A glutamate on a strand stands out as the only acidic residue in a site that also takes in a helix and a lysine-rich loop. The site belongs to an archaeal tRNA(Phe) 7-((3-amino-3-carboxypropyl)-4-demethylwyosine(37)-N(4))-methyltransferase, and the binder is a nanobody. Nothing here has been assayed: all structures and effects on binding are model predictions.

Target sequence: MSFLNEKKQFLAKPDKSSAGETDKAILPLIKAINLLENYYTTSSCAGRIILIKEKGKKQKAAFLFRSHETVNFNKIKNALENTVKKTNETIYFKHEPAILHVSCSSIVKAQELVNVARECGWKKSGIIASKNKMIVELVSVEQLATPVAINSKIIITETYLKILVSEANNKLLLTRKKIKRLENLIKNK

Starting nanobody: QVQLQESGGGLVQPGGSLRLSCAASGSIEGIIGMGWYRQAPGKQREPVAISISRGRIDYAEPVKGRFTISRDNAQNKVYLQMNSLKPEDTAVYYCWLRERSEYDDSWGQGTQVTVSS

Here is the predicted structure of the unmutated complex.
């Protein structure tokens, strides 16, 4: 199957944004990339702030709180207090970066996109394995991860949690700026 | 972290052959791919050949049919057999490795390949 036919077939599938997984902040970038002949997006995340419990190797990731937008301190405090009583496992507070997977027609085109993304601050971007697709992973790099509760007890002070929320919000805003920078650069190509 | 050591570069006449070798050492977990890039004077570094861990191999169009990438997974080595060399192939050749856990690429120091009569 030719690359163009693969692209048409993939993009003809129903939009998964109705499942709540695609953030509006990354949609313009997705559209800009999909207009380029040699590329189509396969998965996306615009970055997020989460509370998540660490689990044994057989358990799935269990999100206790998830937001693709900035959060206020009281919302995070309440989410942590309501969830800490429900598990003995370690609870982490995280900001996760934007990640975008893009199918490319050749390794030259894949590297061209990686170079553009790195110019826009997506510094951990690179070519990755896929079964039968040339995929690039674009990563905006803003990360924060720290334990905040263990054995059903919050292990940090309220002041420290305020700092974590402020830092996560700042990283999310920077992530959004990097999404917009990449969108603008791609549209000017 | 991963260290990459290249060898096999040199001066060769047009139509000749060279074989590049790269050994990866250090803490190696979850190799996504290994391969070769090159950089000619005044140009940007470009991919030449990439071997992805699930057996996918991709070549840049100008080298298809002339260059062959291969791997020795037991020794964490990657090779580039370069046949029918042209002056346009003159460049510093870099070993490339991408590791799943690092979200970053690792590079060798480079080895010069010069194709000249």
């Amino acid at each position: 199957m030719s690359f163009l036919n693969e692209k048409k077939q993939f993009l003809a599938k129903p939009d998964k944004s109705s499942a709540g997984e695609t953030d509006k902040a990354i949609l313009p970038l997705i559209k800009a990339i999909n207009l380029l002949e040699n590329y189509y997006t396969t998965s996306s995340c615009a970055g997020r702030i989460i509370l998540i419990k660490e689990k044994g190797k057989k358990q799935k990731a269990a999100f206790l709180f998830r937001s693709h937008e900035t959060v206020n301190f009281n919302k995070i405090k309440n989410a942590l207090e309501n969830t800490v009583k429900k598990t003995n496992e370690t609870i982490y507070f995280k900001h996760e970066p934007a990640i975008l997977h893009v199918s490319c027609s050749s390794i030259v085109k894949a590297q061209e996109l990686v170079n553009v993304a790195r110019e826009c601050g997506w510094k951990k971007s690179g070519i990755i394995a896929s079964k039968n697709k040339m995929i690039v992973e674009l990563v905006s790099v803003e990360q924060l991860a720290t334990p905040v509760a263990i054995n059903s007890k919050i292990i940090i002070t309220e002041t420290y949690l305020k700092i974590l929320v402020s830092e996560a919000n700042n990283k999310l805003l920077l992530t959004r700026k990097k999404i917009k920078r990449l969108e603008n650069l791609i549209k000017n190509k | 972290q991963v260290q990459l050591q290249e060898s096999g570069g040199g001066l060769v006449q047009p139509g000749g052959s060279l074989r590049l070798s790269c050994a990866a050492s250090g803490s190696i977990e979850g190799i996504i791919g290994m391969g070769w890039y090159r950089q000619a004077p005044g140009k940007q570094r470009e991919p030449v050949a990439i071997s992805i861990s699930r057996g996918r191999i991709d070549y840049a169009e100008p080298v298809k049919g002339r260059f062959t990438i291969s791997r020795d997974n037991a020794q964490n080595k990657v090779y580039l057999q370069m046949n029918s060399l042209k002056p346009e192939d003159t460049a510093v050749y870099y070993c490339w490795l991408r590791e799943r856990s690092e979200y970053d690429d690792s590079w060798g120091q480079g080895t010069q390949v010069t194709v000249s009569s």

Numbering is sequential along each chain, with no antibody scheme applied. At the start, the binder's framework residues Tyr37 and Pro47 meet the target helix around Gln111, while CDR2 and CDR3 reach the target loop from Lys124 to Met134. Each step makes substitutions in the best design so far, called the reference.

## Step 1: Gly30Ser/Ser101Arg

In silico, Gly30Ser/Ser101Arg should raise affinity for the target. Neither position 30 in CDR1 nor position 101 in CDR3 touches the target steadily, before or after, so the contacts do not explain the gain. Both substitutions enter the reference.

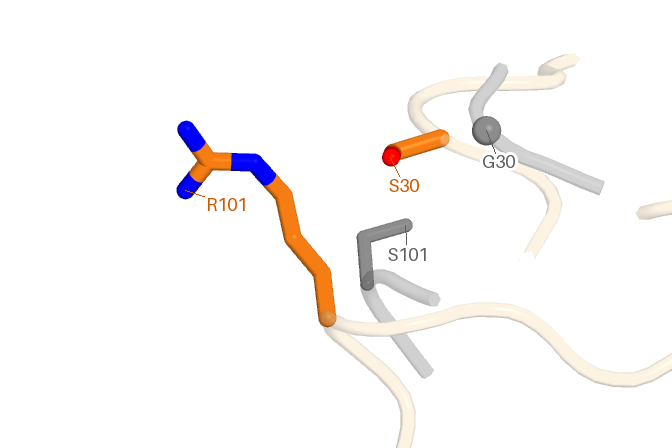
Gly30Ser/Ser101Arg, with old side chains gray and new ones orange; target residues, blue in the close-ups, are too distant to appear here. Dashes in these pictures mark polar contacts in a single prediction; the text follows the consensus of the predictions, so the two can differ.

## Step 2: Ile32Ser/Met34Ile/Arg56Leu

In simulations, the Ile32Ser/Met34Ile/Arg56Leu variant is expected to bind about as favorably as the reference, which stays in place. In CDR1, Ser32 rests on the target's Ile128 as isoleucine did, and position 34 remains out of contact. In CDR2, leucine cannot keep Arg56's hydrogen bond to the backbone of the target's Asn132, but it lies against Asn132 and Lys133. A new salt bridge from the binder's Asp105 to the target's Arg118 may help offset that loss.

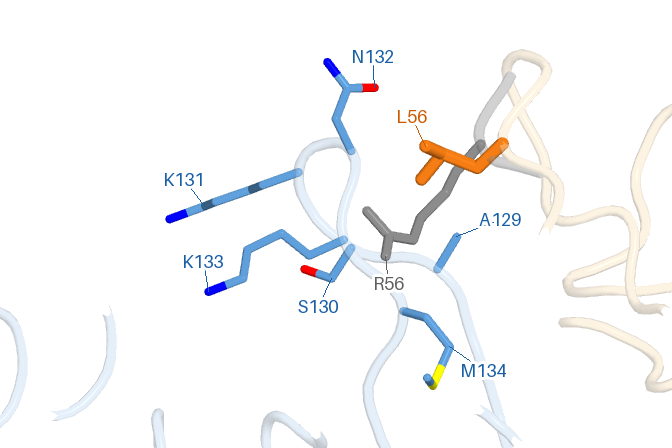
Arg56Leu beside the target loop from Ala129 to Met134.

## Step 3: Arg56Tyr/Arg98His/Glu102Asp

The Arg56Tyr/Arg98His/Glu102Asp variant is predicted to be far less able to bind the target, and is dropped. It has no reliable modelled placement, so only the old contacts can be read. Arg56 bonds to the target's Asn132 backbone, while Arg98 in CDR3 bonds to the Lys124 backbone and lies on Gly126. Glu102 has no steady partner. Losing both long hydrogen-bond donors is a plausible cause.

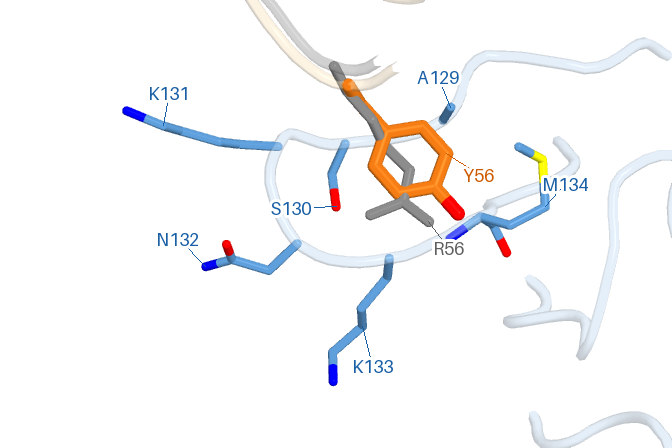
Arg56Tyr, laid onto the reference pose, near target residues Asn132 and Lys133.

## Step 4: Arg54Gln/Tyr59Thr/Tyr103Ala

Arg54Gln/Tyr59Thr/Tyr103Ala yields a looser predicted binder and is not kept. CDR2 positions 54 and 59 only graze the target's Lys131 and Ile107, respectively, with either side chain. The clearer change is in CDR3, where Tyr103 lies against the target's Lys124 and Ala103 instead makes a backbone hydrogen bond to Arg118. An aromatic ring suits the long hydrocarbon stem of a lysine, and a methyl group probably cannot replace it.

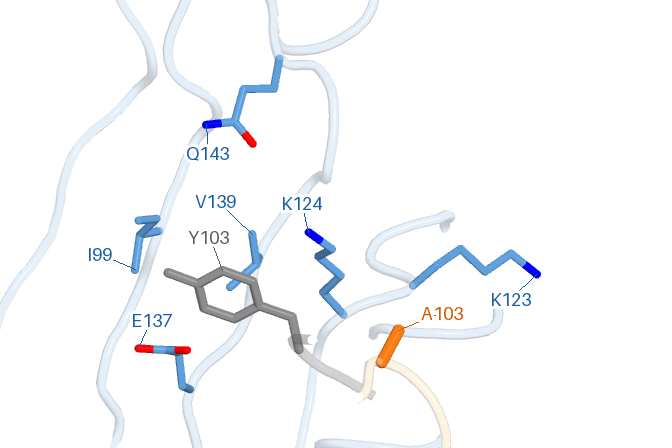
Tyr103Ala with target residues including Lys124, Glu137 and Val139.

## Step 5: Ile32Leu/Arg56Gly

Ile32Leu/Arg56Gly appears in the model to impair binding severely, so the reference stands. Leu32 keeps the contact with the target's Ile128. Gly56 gives up arginine's contacts with Asn132 and Lys133 for a backbone hydrogen bond to Ser130. Since leucine at 56 is tolerated in step 2, the trouble may be the missing side chain or a floppier CDR2, though Ile32Leu could contribute.

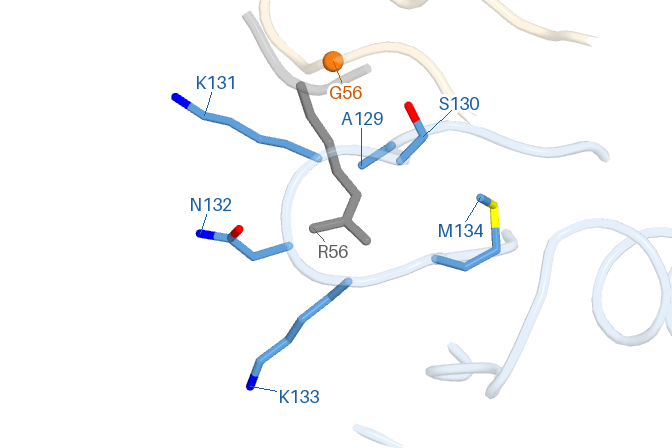
Arg56Gly beside target residues Ser130, Asn132 and Lys133.

## Step 6: Tyr59Arg/Arg98Asn

In silico, Tyr59Arg/Arg98Asn should lower affinity sharply, and it is discarded. The model cannot settle on a placement for this variant. Tyr59 only brushes the target's Ile107, whereas Arg98 engages Lys124 and Gly126. Asparagine can donate hydrogen bonds but is short and uncharged, which makes position 98 the likelier cause.

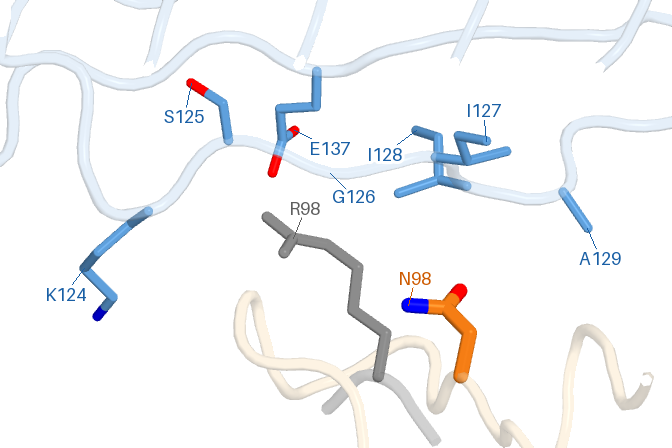
Arg98Asn with target residues Lys124 to Ala129 and Glu137.

## Step 7: Asp58Gly/Asp104Lys

In simulations, the Asp58Gly/Asp104Lys variant is predicted to bind less favorably than the reference, and it is set aside. Asp58 in CDR2 sits against the target's Ile107 and Met134, which glycine scarcely reaches. In CDR3, Asp104 forms a salt bridge with the target's Arg118, while the like-charged Lys104 finds no steady partner. The binder's Asp105 takes over that bridge, so lost packing at 58 may matter more than the charge reversal.

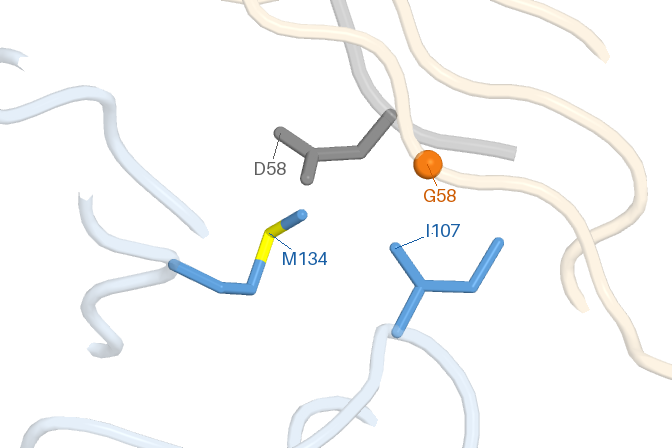
Asp58Gly next to target residues Ile107 and Met134.

## Step 8: Gly33Ser/Met34Ile/Gly55Asp

The Gly33Ser/Met34Ile/Gly55Asp variant is expected to be better able to bind the target, and becomes the reference. Ser33 in CDR1 lightly touches the target's Ile127, Ile128 and Ala129, where glycine had no steady contact. Positions 34 and 55 stay clear of the target.

The larger changes lie nearby. The binder's Ile52 leaves Ala129, packs against Met134 and gains a backbone-to-backbone hydrogen bond with Ser130, and its Trp96 meets Ile127. Contacts from the binder's Ile32 to Ile128 and Arg56 to Lys133 disappear. The nanobody seems to sit better on the loop, but no single substitution can be credited.

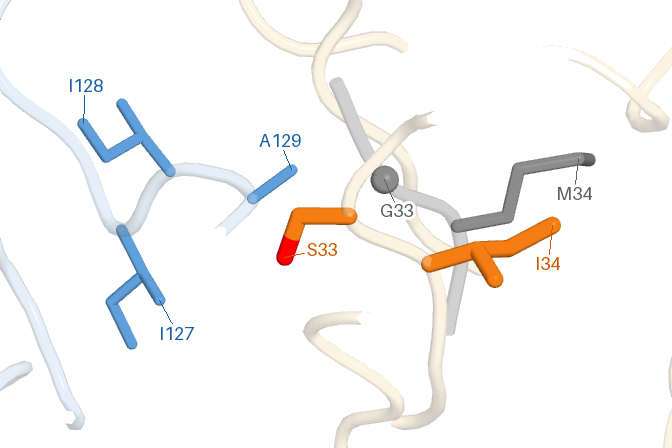
Gly33Ser/Met34Ile near target residues Ile127, Ile128 and Ala129.

## Step 9: Ile31Lys/Glu99Gln

Ile31Lys/Glu99Gln yields a tighter predicted binder and is carried forward. Lys31 in CDR1 just reaches the target's Ala129, unlike isoleucine, and position 99 in CDR3 has no steady contact in either form. Elsewhere, the binder's Ile52 settles against Ser130, its Asp58 hydrogen-bonds to the Ile107 backbone, and its Arg98 packs against Ile128. The benefit therefore looks mostly indirect.

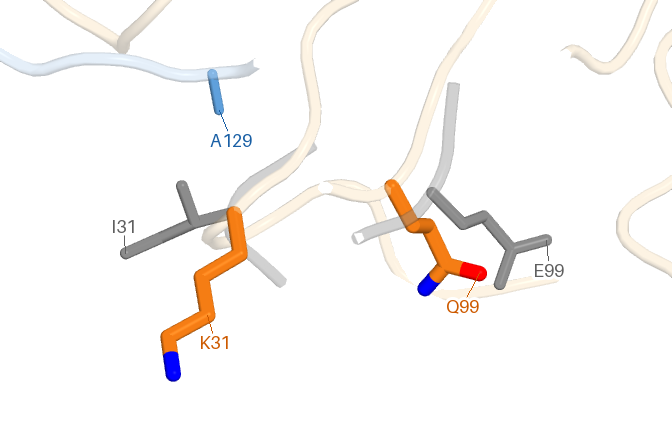
Ile31Lys/Glu99Gln with the target's Ala129.

## Step 10: Arg56Asn/Asp105Asn

Arg56Asn/Asp105Asn appears to have little effect on computed binding, and the reference is unchanged. Asn56 trades the hydrogen bond to the target's Asn132 for bonds to the Ser130 and Lys133 backbone, and leans on Lys131. Asn105 loses the salt bridge to Arg118 but bonds to the Ser125 backbone, a contact that the binder's Arg98 gives up. The binder's Ser53 also gains a bond to Ser130. The loop's backbone seems to offer alternative polar partners that balance the losses.

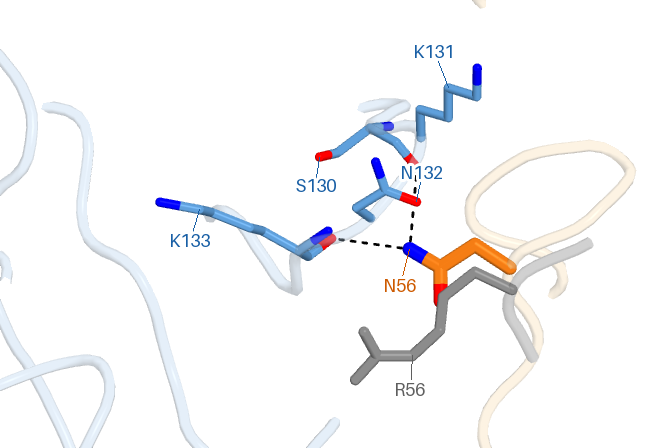
Arg56Asn beside target residues Ser130 to Lys133.

## Step 11: Ile50Arg/Tyr59His/Arg98Phe

In silico, Ile50Arg/Tyr59His/Arg98Phe should lower affinity greatly, and it is not adopted. No dependable complex emerges. In this reference, Arg98 bonds to the target's Lys124 and Ser125 backbone, lies on Gly126 and Ile128, and forms a salt bridge with Glu137. Phenylalanine can make none of the polar contacts. Ile50Arg also puts a charge where CDR2 meets the hydrophobic Ile107, so either change could be responsible; Tyr59 is only marginally in contact.

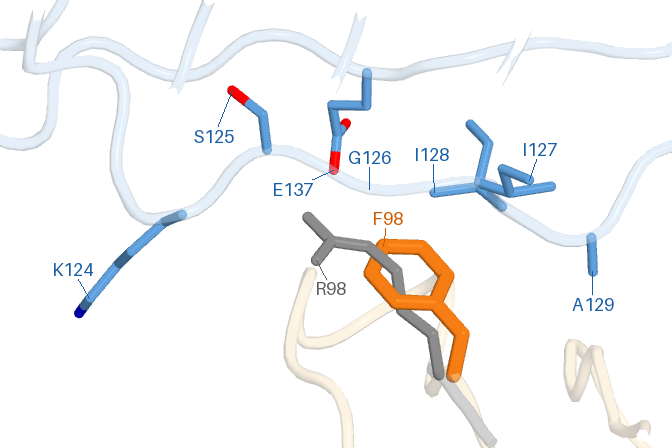
Arg98Phe, laid onto the reference pose, with target residues Lys124 to Ala129 and Glu137.

## Step 12: Ile52Tyr/Arg98Leu

In simulations, the Ile52Tyr/Arg98Leu variant is expected to bind far less favorably than the reference, and it is dropped. Its position on the target is again unresolved. Leucine cannot supply Arg98's hydrogen bonds or pair with the target's Glu137, and tyrosine may be too bulky for Ile52's place against Ser130 and Met134. Every replacement of Arg98 so far has ended this way, although none is tested alone.

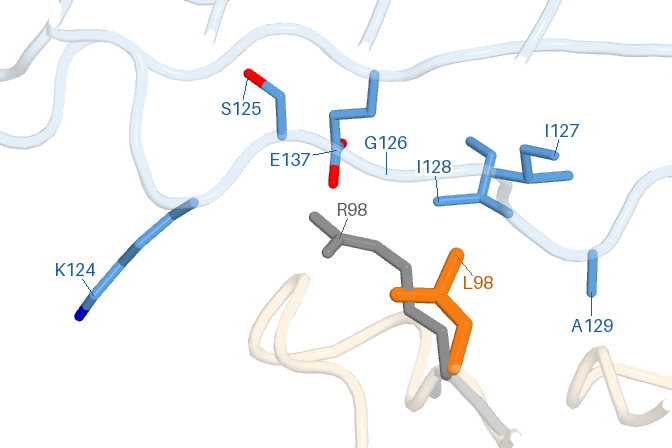
Arg98Leu, laid onto the reference pose, near target residues Lys124, Ser125 and Glu137.

## Step 13: Ile50Leu/Ser53Gly

The Ile50Leu/Ser53Gly variant is predicted to be less able to bind the target, and is not kept. Leu50 still packs against the target's Ile107, while the faint contact at CDR2 position 53 moves from Ser130 and Lys131 to Ala129. The binder's Ile52 and Ser33 also shift toward Ala129, with Ile52 losing its backbone bond to Ser130 and Ser33 leaving Ile128. This slip along the loop may account for the decline.

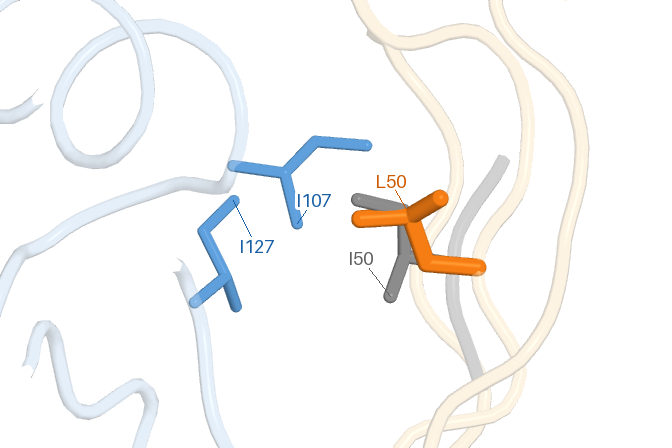
Ile50Leu next to target residues Ile107 and Ile127.

## Step 14: Ser33Thr/Tyr103Ala

Ser33Thr/Tyr103Ala yields a much looser predicted binder, so the reference stands. Ser33 now fits against the target's Ile128 and Ala129, but the branched threonine makes no steady contact. Tyr103 covers Lys124, Glu137 and Val139, whereas alanine meets only Lys123. The binder's Ile52 slides toward Ile127 and loses its bond to Ser130, and its Arg56 releases Asn132. Both substitutions may help unseat the nanobody.

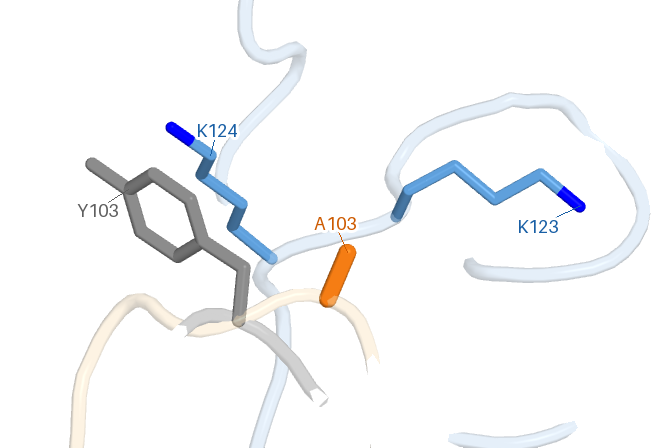
Tyr103Ala, with the old binder laid onto the new pose, near target residues Lys123 and Lys124.

## Step 15: Ile52Leu/Asp104Glu

Ile52Leu/Asp104Glu appears to leave modelled binding about the same, and is not carried forward. Leu52 retains the backbone bond to the target's Ser130 and the packing against Met134, as suits a side chain of similar size. Asp104 has no steady contact in this reference, and Glu104 merely brushes Lys124. The binder's Arg56 loses its bond to Asn132 with no evident net cost.

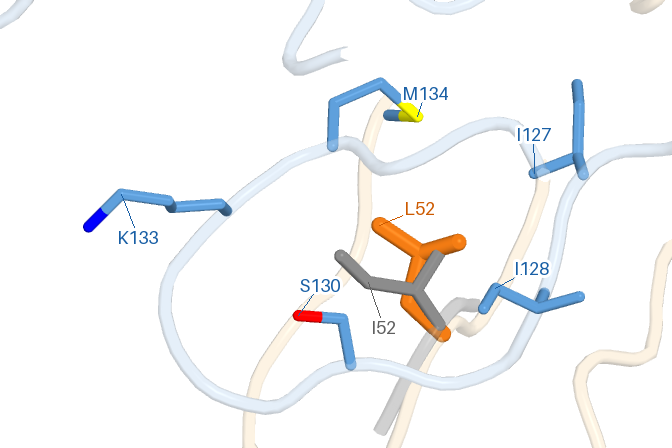
Ile52Leu among target residues Ile127, Ile128, Ser130, Lys133 and Met134.

## What the target wants

The best design is the step 9 reference, carrying Gly30Ser/Ile31Lys/Gly33Ser/Met34Ile/Gly55Asp/Glu99Gln/Ser101Arg. It is predicted to bind far better than the starting nanobody, with a confidently modelled interface.

Final nanobody: QVQLQESGGGLVQPGGSLRLSCAASGSIESKISIGWYRQAPGKQREPVAISISRDRIDYAEPVKGRFTISRDNAQNKVYLQMNSLKPEDTAVYYCWLRQRREYDDSWGQGTQVTVSS

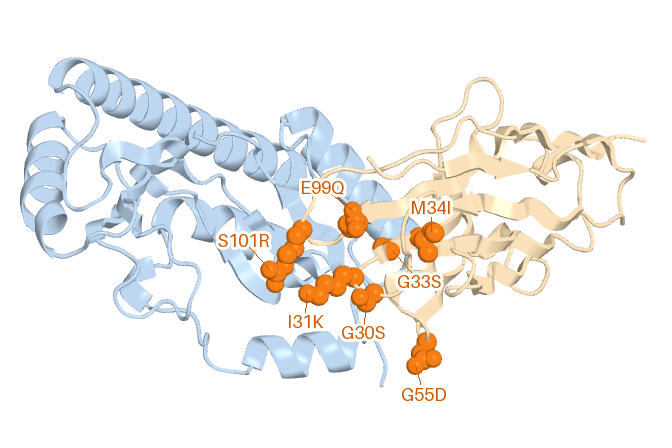
The final complex, with the target pale blue, the binder pale orange and side chains that differ from the start as orange spheres.

The predictions favor a binder that follows the backbone of the target loop while resting on the helix. On the loop, they favor arginine at binder position 98, long enough to reach both the backbone and Glu137, and tyrosine at 103 over Lys124 and Val139. They also favor a small serine at 33 and isoleucine or leucine at 52, with its backbone bonded to Ser130. Position 56 accepts arginine, leucine or asparagine. The binder's Trp96 on Ile127 and Arg100 on the Ala129 backbone add untested contacts.

On the helix, the favored design keeps binder residues Ile50 and Asp58 against Ile107, with the unvaried Tyr37 and Pro47 at Gln111. An acidic CDR3 residue pairs with the target's Arg118, though that bridge seems replaceable.

Because substitutions always come in groups, the cautions are inferences. The predictions disfavor replacing Arg98, trimming Tyr103, glycine at 53, 56 or 58, threonine at 33, arginine at 50 and tyrosine at 52 or 56. The predicted gains come from changes at the edge of the interface that leave its main side chains in place.